The target is a phosphoesterase from Bacillota, or possibly one domain of that protein. The site centres on a strand near its C-terminus, together with the neighbouring strands, loops and helical surface.

Target sequence: MRIVVMSDSHMMVSALLDIIERHKDNADLFLFLGDGNKDLDTALQLHPDIKIDRVSGNCDFMSDLPASKVIEFGGKKILFTHGHPYNVKYGYQMLCSEAKSISADIVLFGHTHIPYVETIDSIHYMNPGSARDGNYGIVDIEPSGILMYNAKI

Starting minibinder, 63 residues: MIVGLDVEPRDDADGYRPRPPGYSADDEVLNAQVWLPNDDEAALAAMLARAEARDGVTFRPRR

Co-folded model of the target and the binder:
């Protein structure tokens, strides 16, 4: 199963369109981590049929979306969040504590615009970077294991 | 098993894009990580090969 992870588009609708168009035929789920939900609304007018879930970032003015969600996908518990509620610009201690408390397998976060993949205490973390800069993320959940990588348009 | 890798776009990959002046390939070192529940190197190699073929990327050992 494949998740395509996007975040922080900051008015660059074309980046979201490029990522969606590249992966719409091989992604089982898209996730958007916030800071550009209006950009995503625009992109989804051209791609209304993709499977996508989303959260709000600190720059998503008047959004009704939560800043974080927990889902089960591919047999894994996934926390995805913009990251601003956990102060991710100052370190990952709060995010790691939340991930442990809910027994997450995978944690996806944005906000820093820094592509990142790491495993900490058997929990797999990714930041896709900023879609505005052409950065996104891939998570492949297979019977044999999990591959996560930072990608670029 | 946890394996960390660097990621590079393949030179012959679809989607190659022009880059701004002053750009360096070293500035685009992207990261990958693979987790497997066991020490199955054949499964690791197969996972990486499928992703390389599908996405036009190359995984390299970290330096």
């Amino acid at each position: 199963m494949r998740i395509v992870v996007m975040s922080d588009s900051h008015m660059m609708v074309s980046a979201l369109l490029d990522i969606i168009e590249r992966h719409k035929d091989n992604a089982d789920l898209f996730l958007f981590l916030g800071d550009g939900n209006k950009d995503l609304d625009t992109a989804l007018q051209l791609h209304p049929d993709i499977k996508i879930d989303r959260v709000s970032g600190n720059c998503d003015f008047m959004s009704d979306l939560p800043a974080s969600k927990v889902i089960e996908f591919g047999g894994k518990k996934i926390l995805f969040t913009h990251g601003h509620p956990y102060n991710v610009k100052y370190g990952y201690q709060m995010l790691c504590s939340e991930a442990k408390s809910i027994s997450a397998d995978i944690v996806l976060f944005g906000h820093t615009h820094i592509p990142y993949v790491e495993t900490i205490d058997s929990i797999h973390y990714m930041n896709p970077g900023s879609a505005r800069d052409g950065n996104y993320g891939i998570v492949d959940i297979e019977p044999s294991g999990i591959l996560m990588y930072n990608a670029k348009i | 098993m946890i394996v960390g890798l660097d990621v590079e776009p393949r030179d012959d990959a679809d989607g190659y894009r022009p880059r701004p002046p002053g750009y360096s390939a070293d500035d685009e070192v992207l990261n990958a990580q693979v987790w497997l529940p066991n020490d199955d190197e054949a499964a690791l190699a197969a996972m990486l090969a499928r992703a390389e073929a599908r996405d036009g990327v190359t995984f390299r050992p970290r330096r």

All structures and binding effects described here are computed, and none has been measured. Swaps always refer to the binder, and target residues are identified as such.

## Candidate 1

Binder V7 touches target Y149, Q33 hydrogen-bonds to target T119, W35 rests against target H124, and M47 lies along target E142 and S144–L147. What does V7->A/Q33->A/W35->F/M47->F do?

Prediction: It comes out behind the starting design. The binder shifts, A7 hardly reaches target Y149, and A33 keeps only its backbone bond to target M148. The shortened side chains may explain the loss.

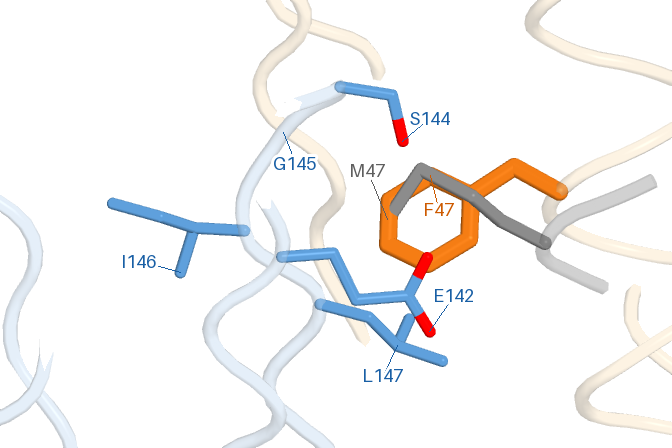
M47->F beside target E142 and S144–L147, with the old side chain gray, the new one orange and target residues blue. The close-ups each come from a single predicted structure, whose polar contacts are dashed; the text goes by what most predictions agree on, which may be fewer bonds.

## Candidate 2

Binder V34 touches target L147, while W35 covers target H124, G145 and I146. How does V34->I/W35->Y fare?

Prediction: The pair is beneficial, and both swaps carry forward into the best design so far. Y35 keeps the contact with target H124 and the backbone bond to target I146. I34 meets target L147, where binder L48 replaces M47 as a partner. Isoleucine's extra carbon may improve this hydrophobic packing, though neither swap is tested alone.

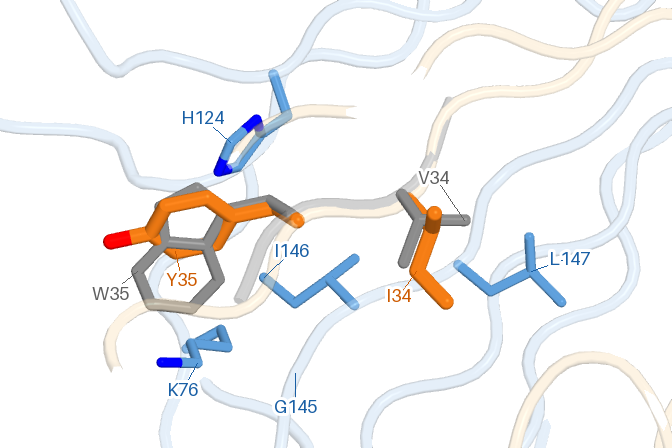
V34->I/W35->Y near target H124, I146 and L147.

## Candidate 3

Binder V7, Q33, I34 and M47 contact target Y149, T119, L147 and I146, respectively. What follows from V7->L/Q33->T/I34->L/M47->L?

Prediction: This candidate falls far behind the best design so far, with no reliable placement on the target. The swaps preserve polarity, which suggests that length and branching matter too.

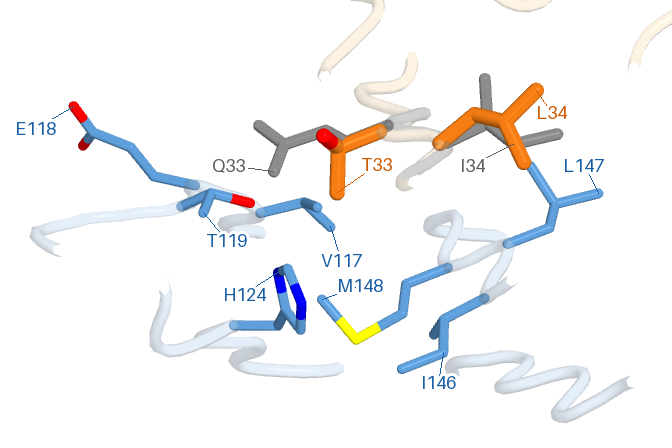
Q33->T/I34->L near target T119, L147 and M148.

## Candidate 4

Binder I2 touches target T119, R17 grazes target K152, and L30 lies against target N150 and A151. Y23 has no lasting contact. What about I2->H/R17->K/Y23->W/L30->M?

Prediction: The set is strongly deleterious. H2 still meets target T119, K17 reaches target I153, and M30 trades target A151 for P115. Binder Q33 loses its contact with target E118 and its bond to the target T119 backbone, which may contribute.

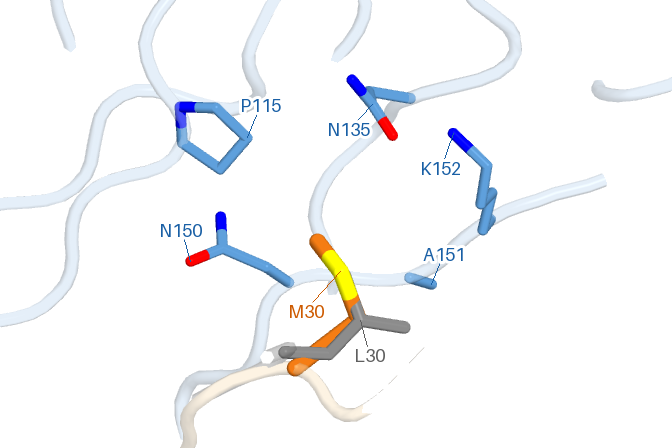
L30->M among target P115, N150 and A151.

## Candidate 5

Binder R17 and A43 brush target K152 and S144, respectively, while L30 meets target N150 and A151, and M47 meets target E142, G145 and I146. How does R17->K/L30->A/A43->H/M47->R compare?

Prediction: It lands far behind, and its binding position is uncertain. Arginine could in principle pair with target E142, but crowding that patch while trimming L30 may cost more.

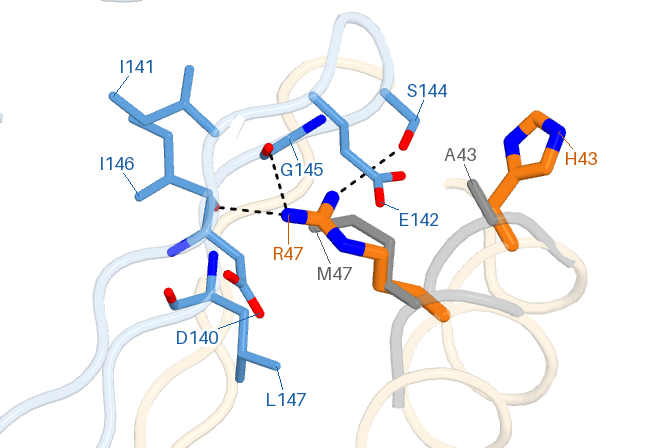
A43->H/M47->R near target E142, S144 and I146.

## Candidate 6

Binder M47 adjoins target E142, L48 and F59 share target L147, and A13 makes no steady contact. What is the effect of A13->V/M47->E/L48->M/F59->H?

Prediction: The effect is strongly deleterious, and no dependable complex emerges. E47 may repel target E142, and histidine probably covers a hydrophobic patch less well than phenylalanine.

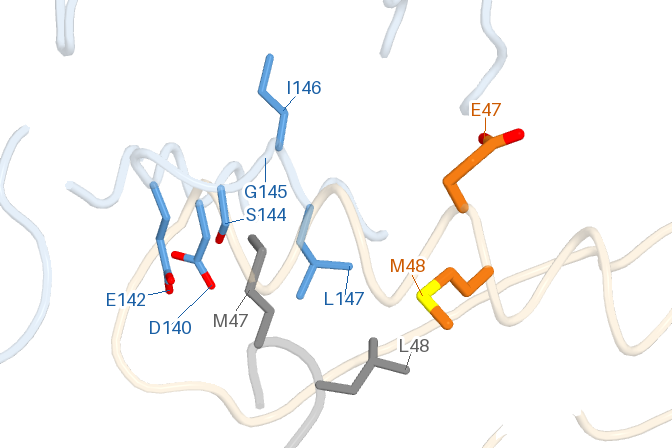
M47->E/L48->M overlaid on the earlier design's pose, near target E142 and L147.

## Candidate 7

Binder I34 rests on target L147, and Y35 on target H124. Where does I34->F/Y35->M lead?

Prediction: It ends far behind the best design so far, without a convincing bound arrangement. A ring may be too bulky at position 34, while methionine lacks the flat face that tyrosine offers target H124.

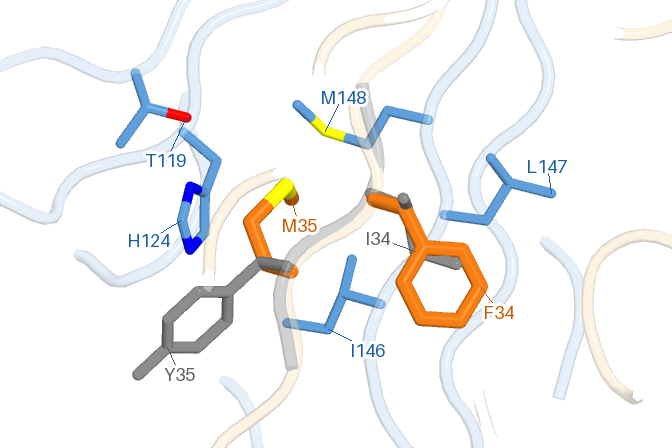
I34->F/Y35->M beside target H124 and L147.

## Candidate 8

Binder M47 touches target E142, G145 and I146, and L48 touches target L147. A13 and P20 have no regular partners. How does A13->E/P20->L/M47->F/L48->A do?

Prediction: These swaps are highly deleterious. F47 reaches target L147 as A48 lets go. The binder shifts, its backbone bond to target N150 passes from N31 to L30, and V7 and A32 leave target Y149. Redistributing bulk on the helix may disturb the strand pairing.

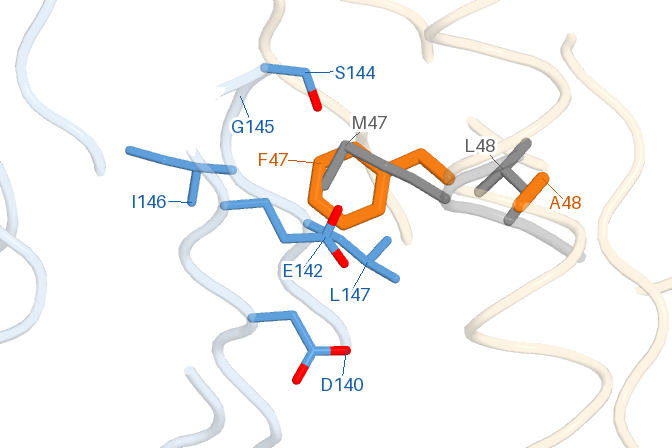
M47->F/L48->A near target E142, I146 and L147.

## Candidate 9

Binder D55 forms a salt bridge with target R2 and a hydrogen bond with target Y149. L30 meets target N150 and A151, Y35 meets target H124, and A13 lacks a steady partner. What comes of A13->L/L30->F/Y35->L/D55->N?

Prediction: The candidate comes out far behind and cannot be placed with confidence. Neutral asparagine cannot keep the salt bridge, one plausible cause alongside the missing ring at position 35.

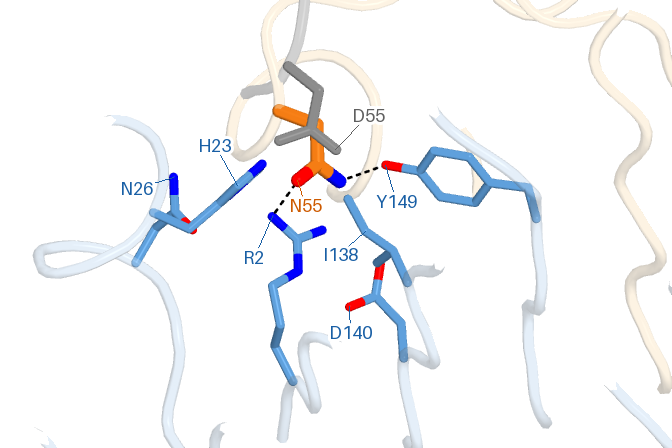
D55->N near target R2, D140 and Y149.

## Candidate 10

Binder A32 sits against target Y149, while Y23 makes no persistent contact. What does Y23->L/A32->D bring?

Prediction: It is strongly deleterious, leaving the complex unresolved. Burying a charge against target Y149 is the likelier problem, although an effect of Y23->L on the loop cannot be excluded.

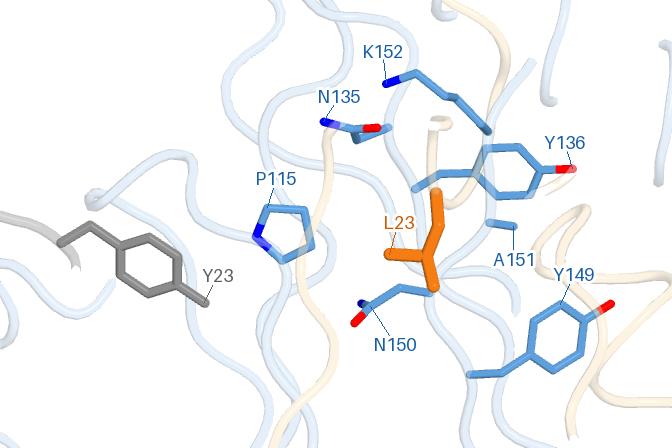
Y23->L overlaid on the earlier design's pose, with target P115 and Y149–K152.

## Candidate 11

Binder R10 lies near the like-charged target R22, Q33 bonds to target T119, Y35 touches target H124, and A51 grazes target R2, D140 and L147. How does R10->G/Q33->F/Y35->R/A51->V fare?

Prediction: It trails far behind, with no trustworthy binding geometry. Any relief from repulsion is probably outweighed by removing glutamine's hydrogen-bonding group and tyrosine's ring.

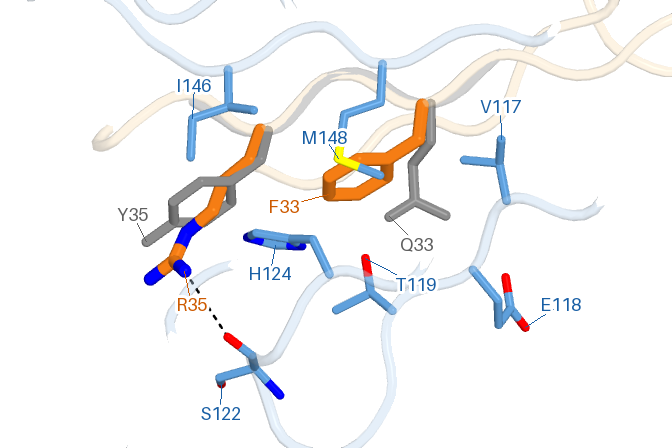
Q33->F/Y35->R near target E118, T119 and H124.

## Candidate 12

Binder I2 touches target T119, V7 touches target Y149, and L36 skims target S144 and G145. Y23 has no stable contact. What happens with I2->S/V7->T/Y23->W/L36->N?

Prediction: The combination is highly deleterious and yields no clear placement. Three hydrophobic strand residues become polar, which may weaken the binder's fold as well as its interface.

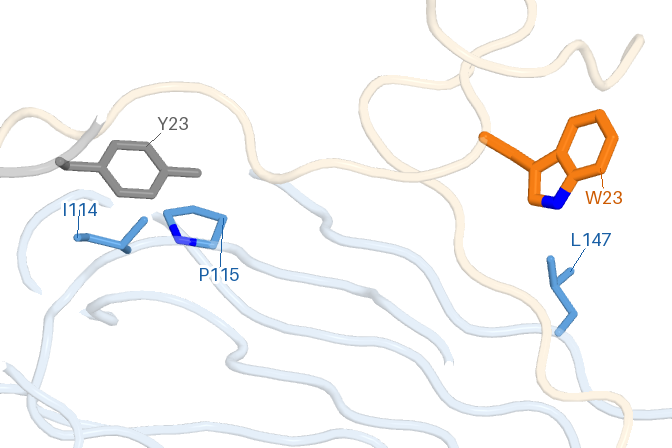
Y23->W overlaid on the earlier design's pose, with target I114, P115 and L147.

## Candidate 13

Binder Q33 lies on target V117 and E118 and bonds to both the backbone and side chain of target T119. Y35 touches target H124. How does Q33->T/Y35->W compare?

Prediction: It comes out behind the best design so far. The backbone bonds survive, and W35 covers target H124 and I146. T33 touches target V117 and M148 but seems too short to bond with target T119.

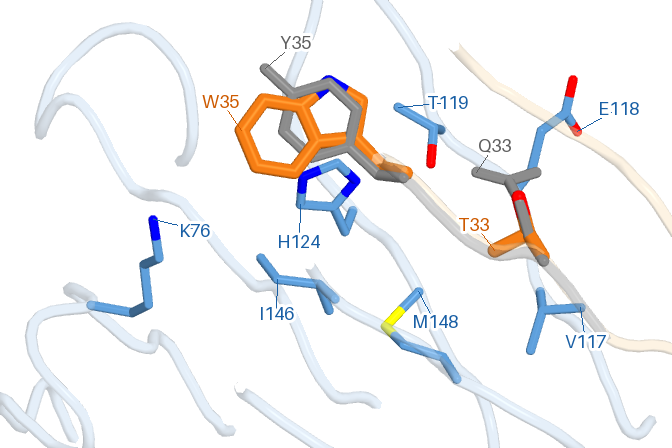
Q33->T/Y35->W near target V117, T119, H124 and M148.

## Candidate 14

Binder N31 pairs through its backbone with target N150, and M47 touches target E142, G145 and I146. What does N31->S/M47->I do?

Prediction: The pair is roughly neutral and is not carried forward. S31 keeps the backbone bond, which needs no particular side chain. I47 exchanges target I146 for L147, apparently an even trade.

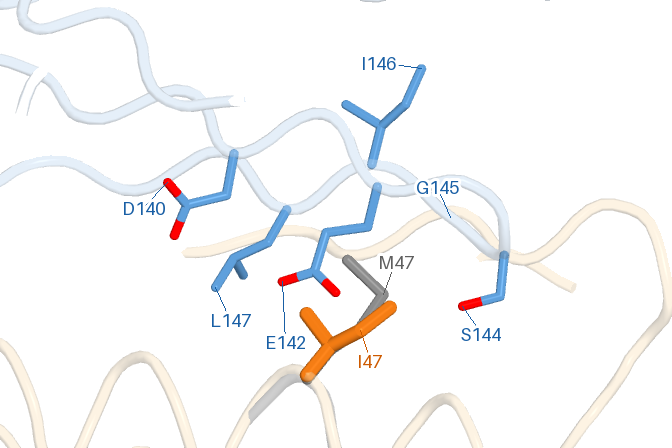
M47->I beside target E142 and G145–L147.

## Candidate 15

Binder I2 leans on target T119, the same residue to which Q33 hydrogen-bonds. What results from I2->T/Q33->S?

Prediction: These swaps are deleterious. T2 only grazes target T119, and S33 retains just the backbone bond to target M148. New loop contacts, R19 with target K152 and Y23 with target G134, do not seem to make up for the shorter reach.

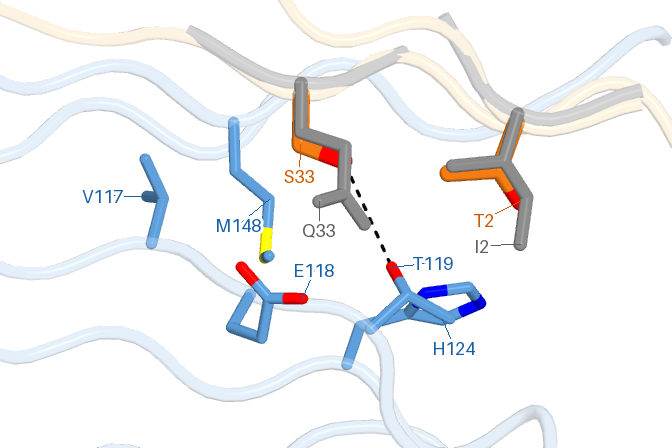
I2->T/Q33->S near target T119 and M148.

## Candidate 16

Binder I2 meets target T119, I34 and F59 meet target L147, and Y35 meets target H124. Where does I2->L/I34->P/Y35->E/F59->L stand?

Prediction: It stands far behind, with no credible bound structure. Proline lacks a backbone NH and may distort the pairing strand, while two aromatic side chains also disappear.

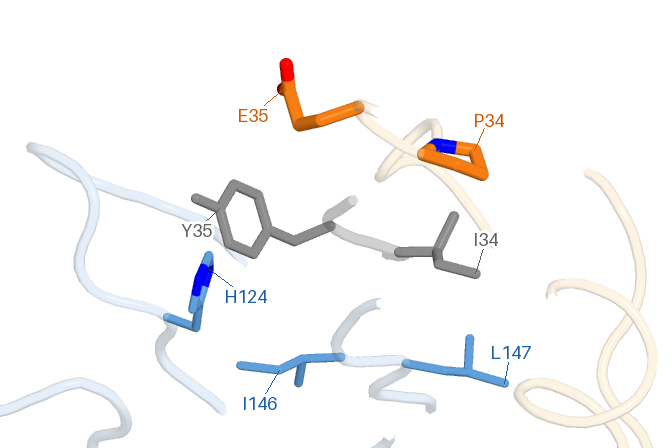
I34->P/Y35->E overlaid on the earlier design's pose, beside target H124, I146 and L147.

## Candidate 17

Binder loop residues D11, D14 and D39 have no steady target contacts, and N31 bonds through its backbone to target N150. How does D11->P/D14->P/N31->S/D39->G fare?

Prediction: It comes out ahead, and all four swaps are kept. S31 preserves the backbone bond, while P11, P14 and G39 still have no steady partners. Elsewhere, binder G15 gains a backbone hydrogen bond to target R22, R17 forms a salt bridge with target D18, and R19 bonds to the backbone of target I153. Binder R10 no longer sits close to target R22. The prolines may settle the loop into a useful shape, though removing negative charge could also matter.

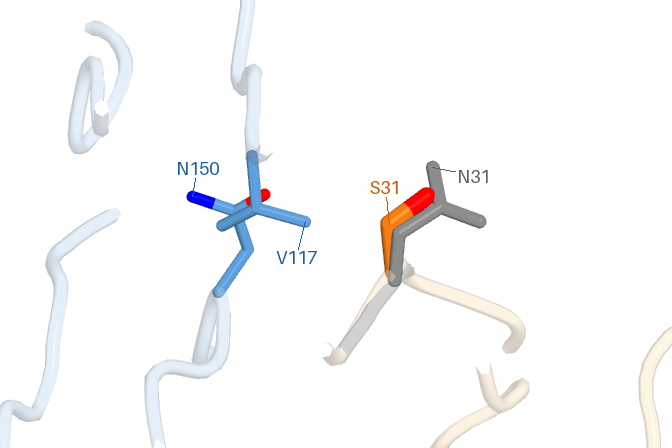
N31->S near target V117 and N150.

## The resulting design

Candidate 17 is the best overall and comes out far ahead of the start in the prediction. It carries D11->P/D14->P/N31->S/V34->I/W35->Y/D39->G.

Final sequence: MIVGLDVEPRPDAPGYRPRPPGYSADDEVLSAQIYLPNGDEAALAAMLARAEARDGVTFRPRR

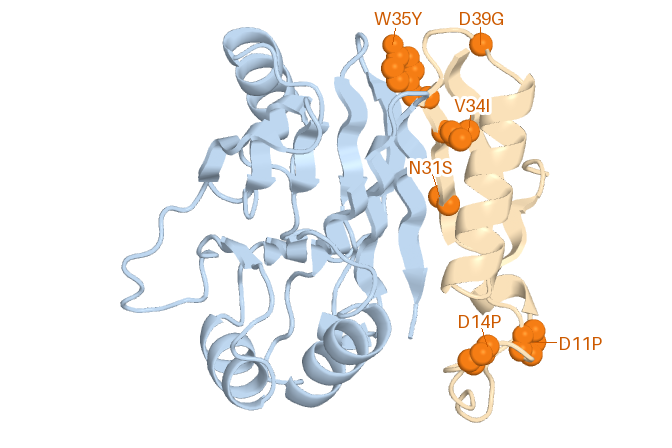
The final complex, with the target pale blue, the binder pale orange and side chains that differ from the start as orange spheres.

## What this target wants

The predictions favor a binder strand whose positions 31, 33 and 35 form backbone bonds with target N150, M148 and I146. Along it, they favor leucine at 30, a small nonpolar residue at 32, glutamine at 33 to reach target T119, and isoleucine at 34 together with tyrosine at 35.

Around that strand, hydrophobic binder residues V7, L48 and F59 cover target L147 and Y149, I2 meets target T119, and position 47 appears to accept methionine or isoleucine. Binder R17, R50 and D55 complement the charges of target D18, E142 and R2, respectively. Loops with more proline and less aspartate also appear helpful.

The predictions disfavor shortening position 33, placing a ring or proline at 34, removing the ring at 35, adding charge at 32 or 47, and neutralizing D55. Each of these swaps comes with others, so its individual cost remains an inference.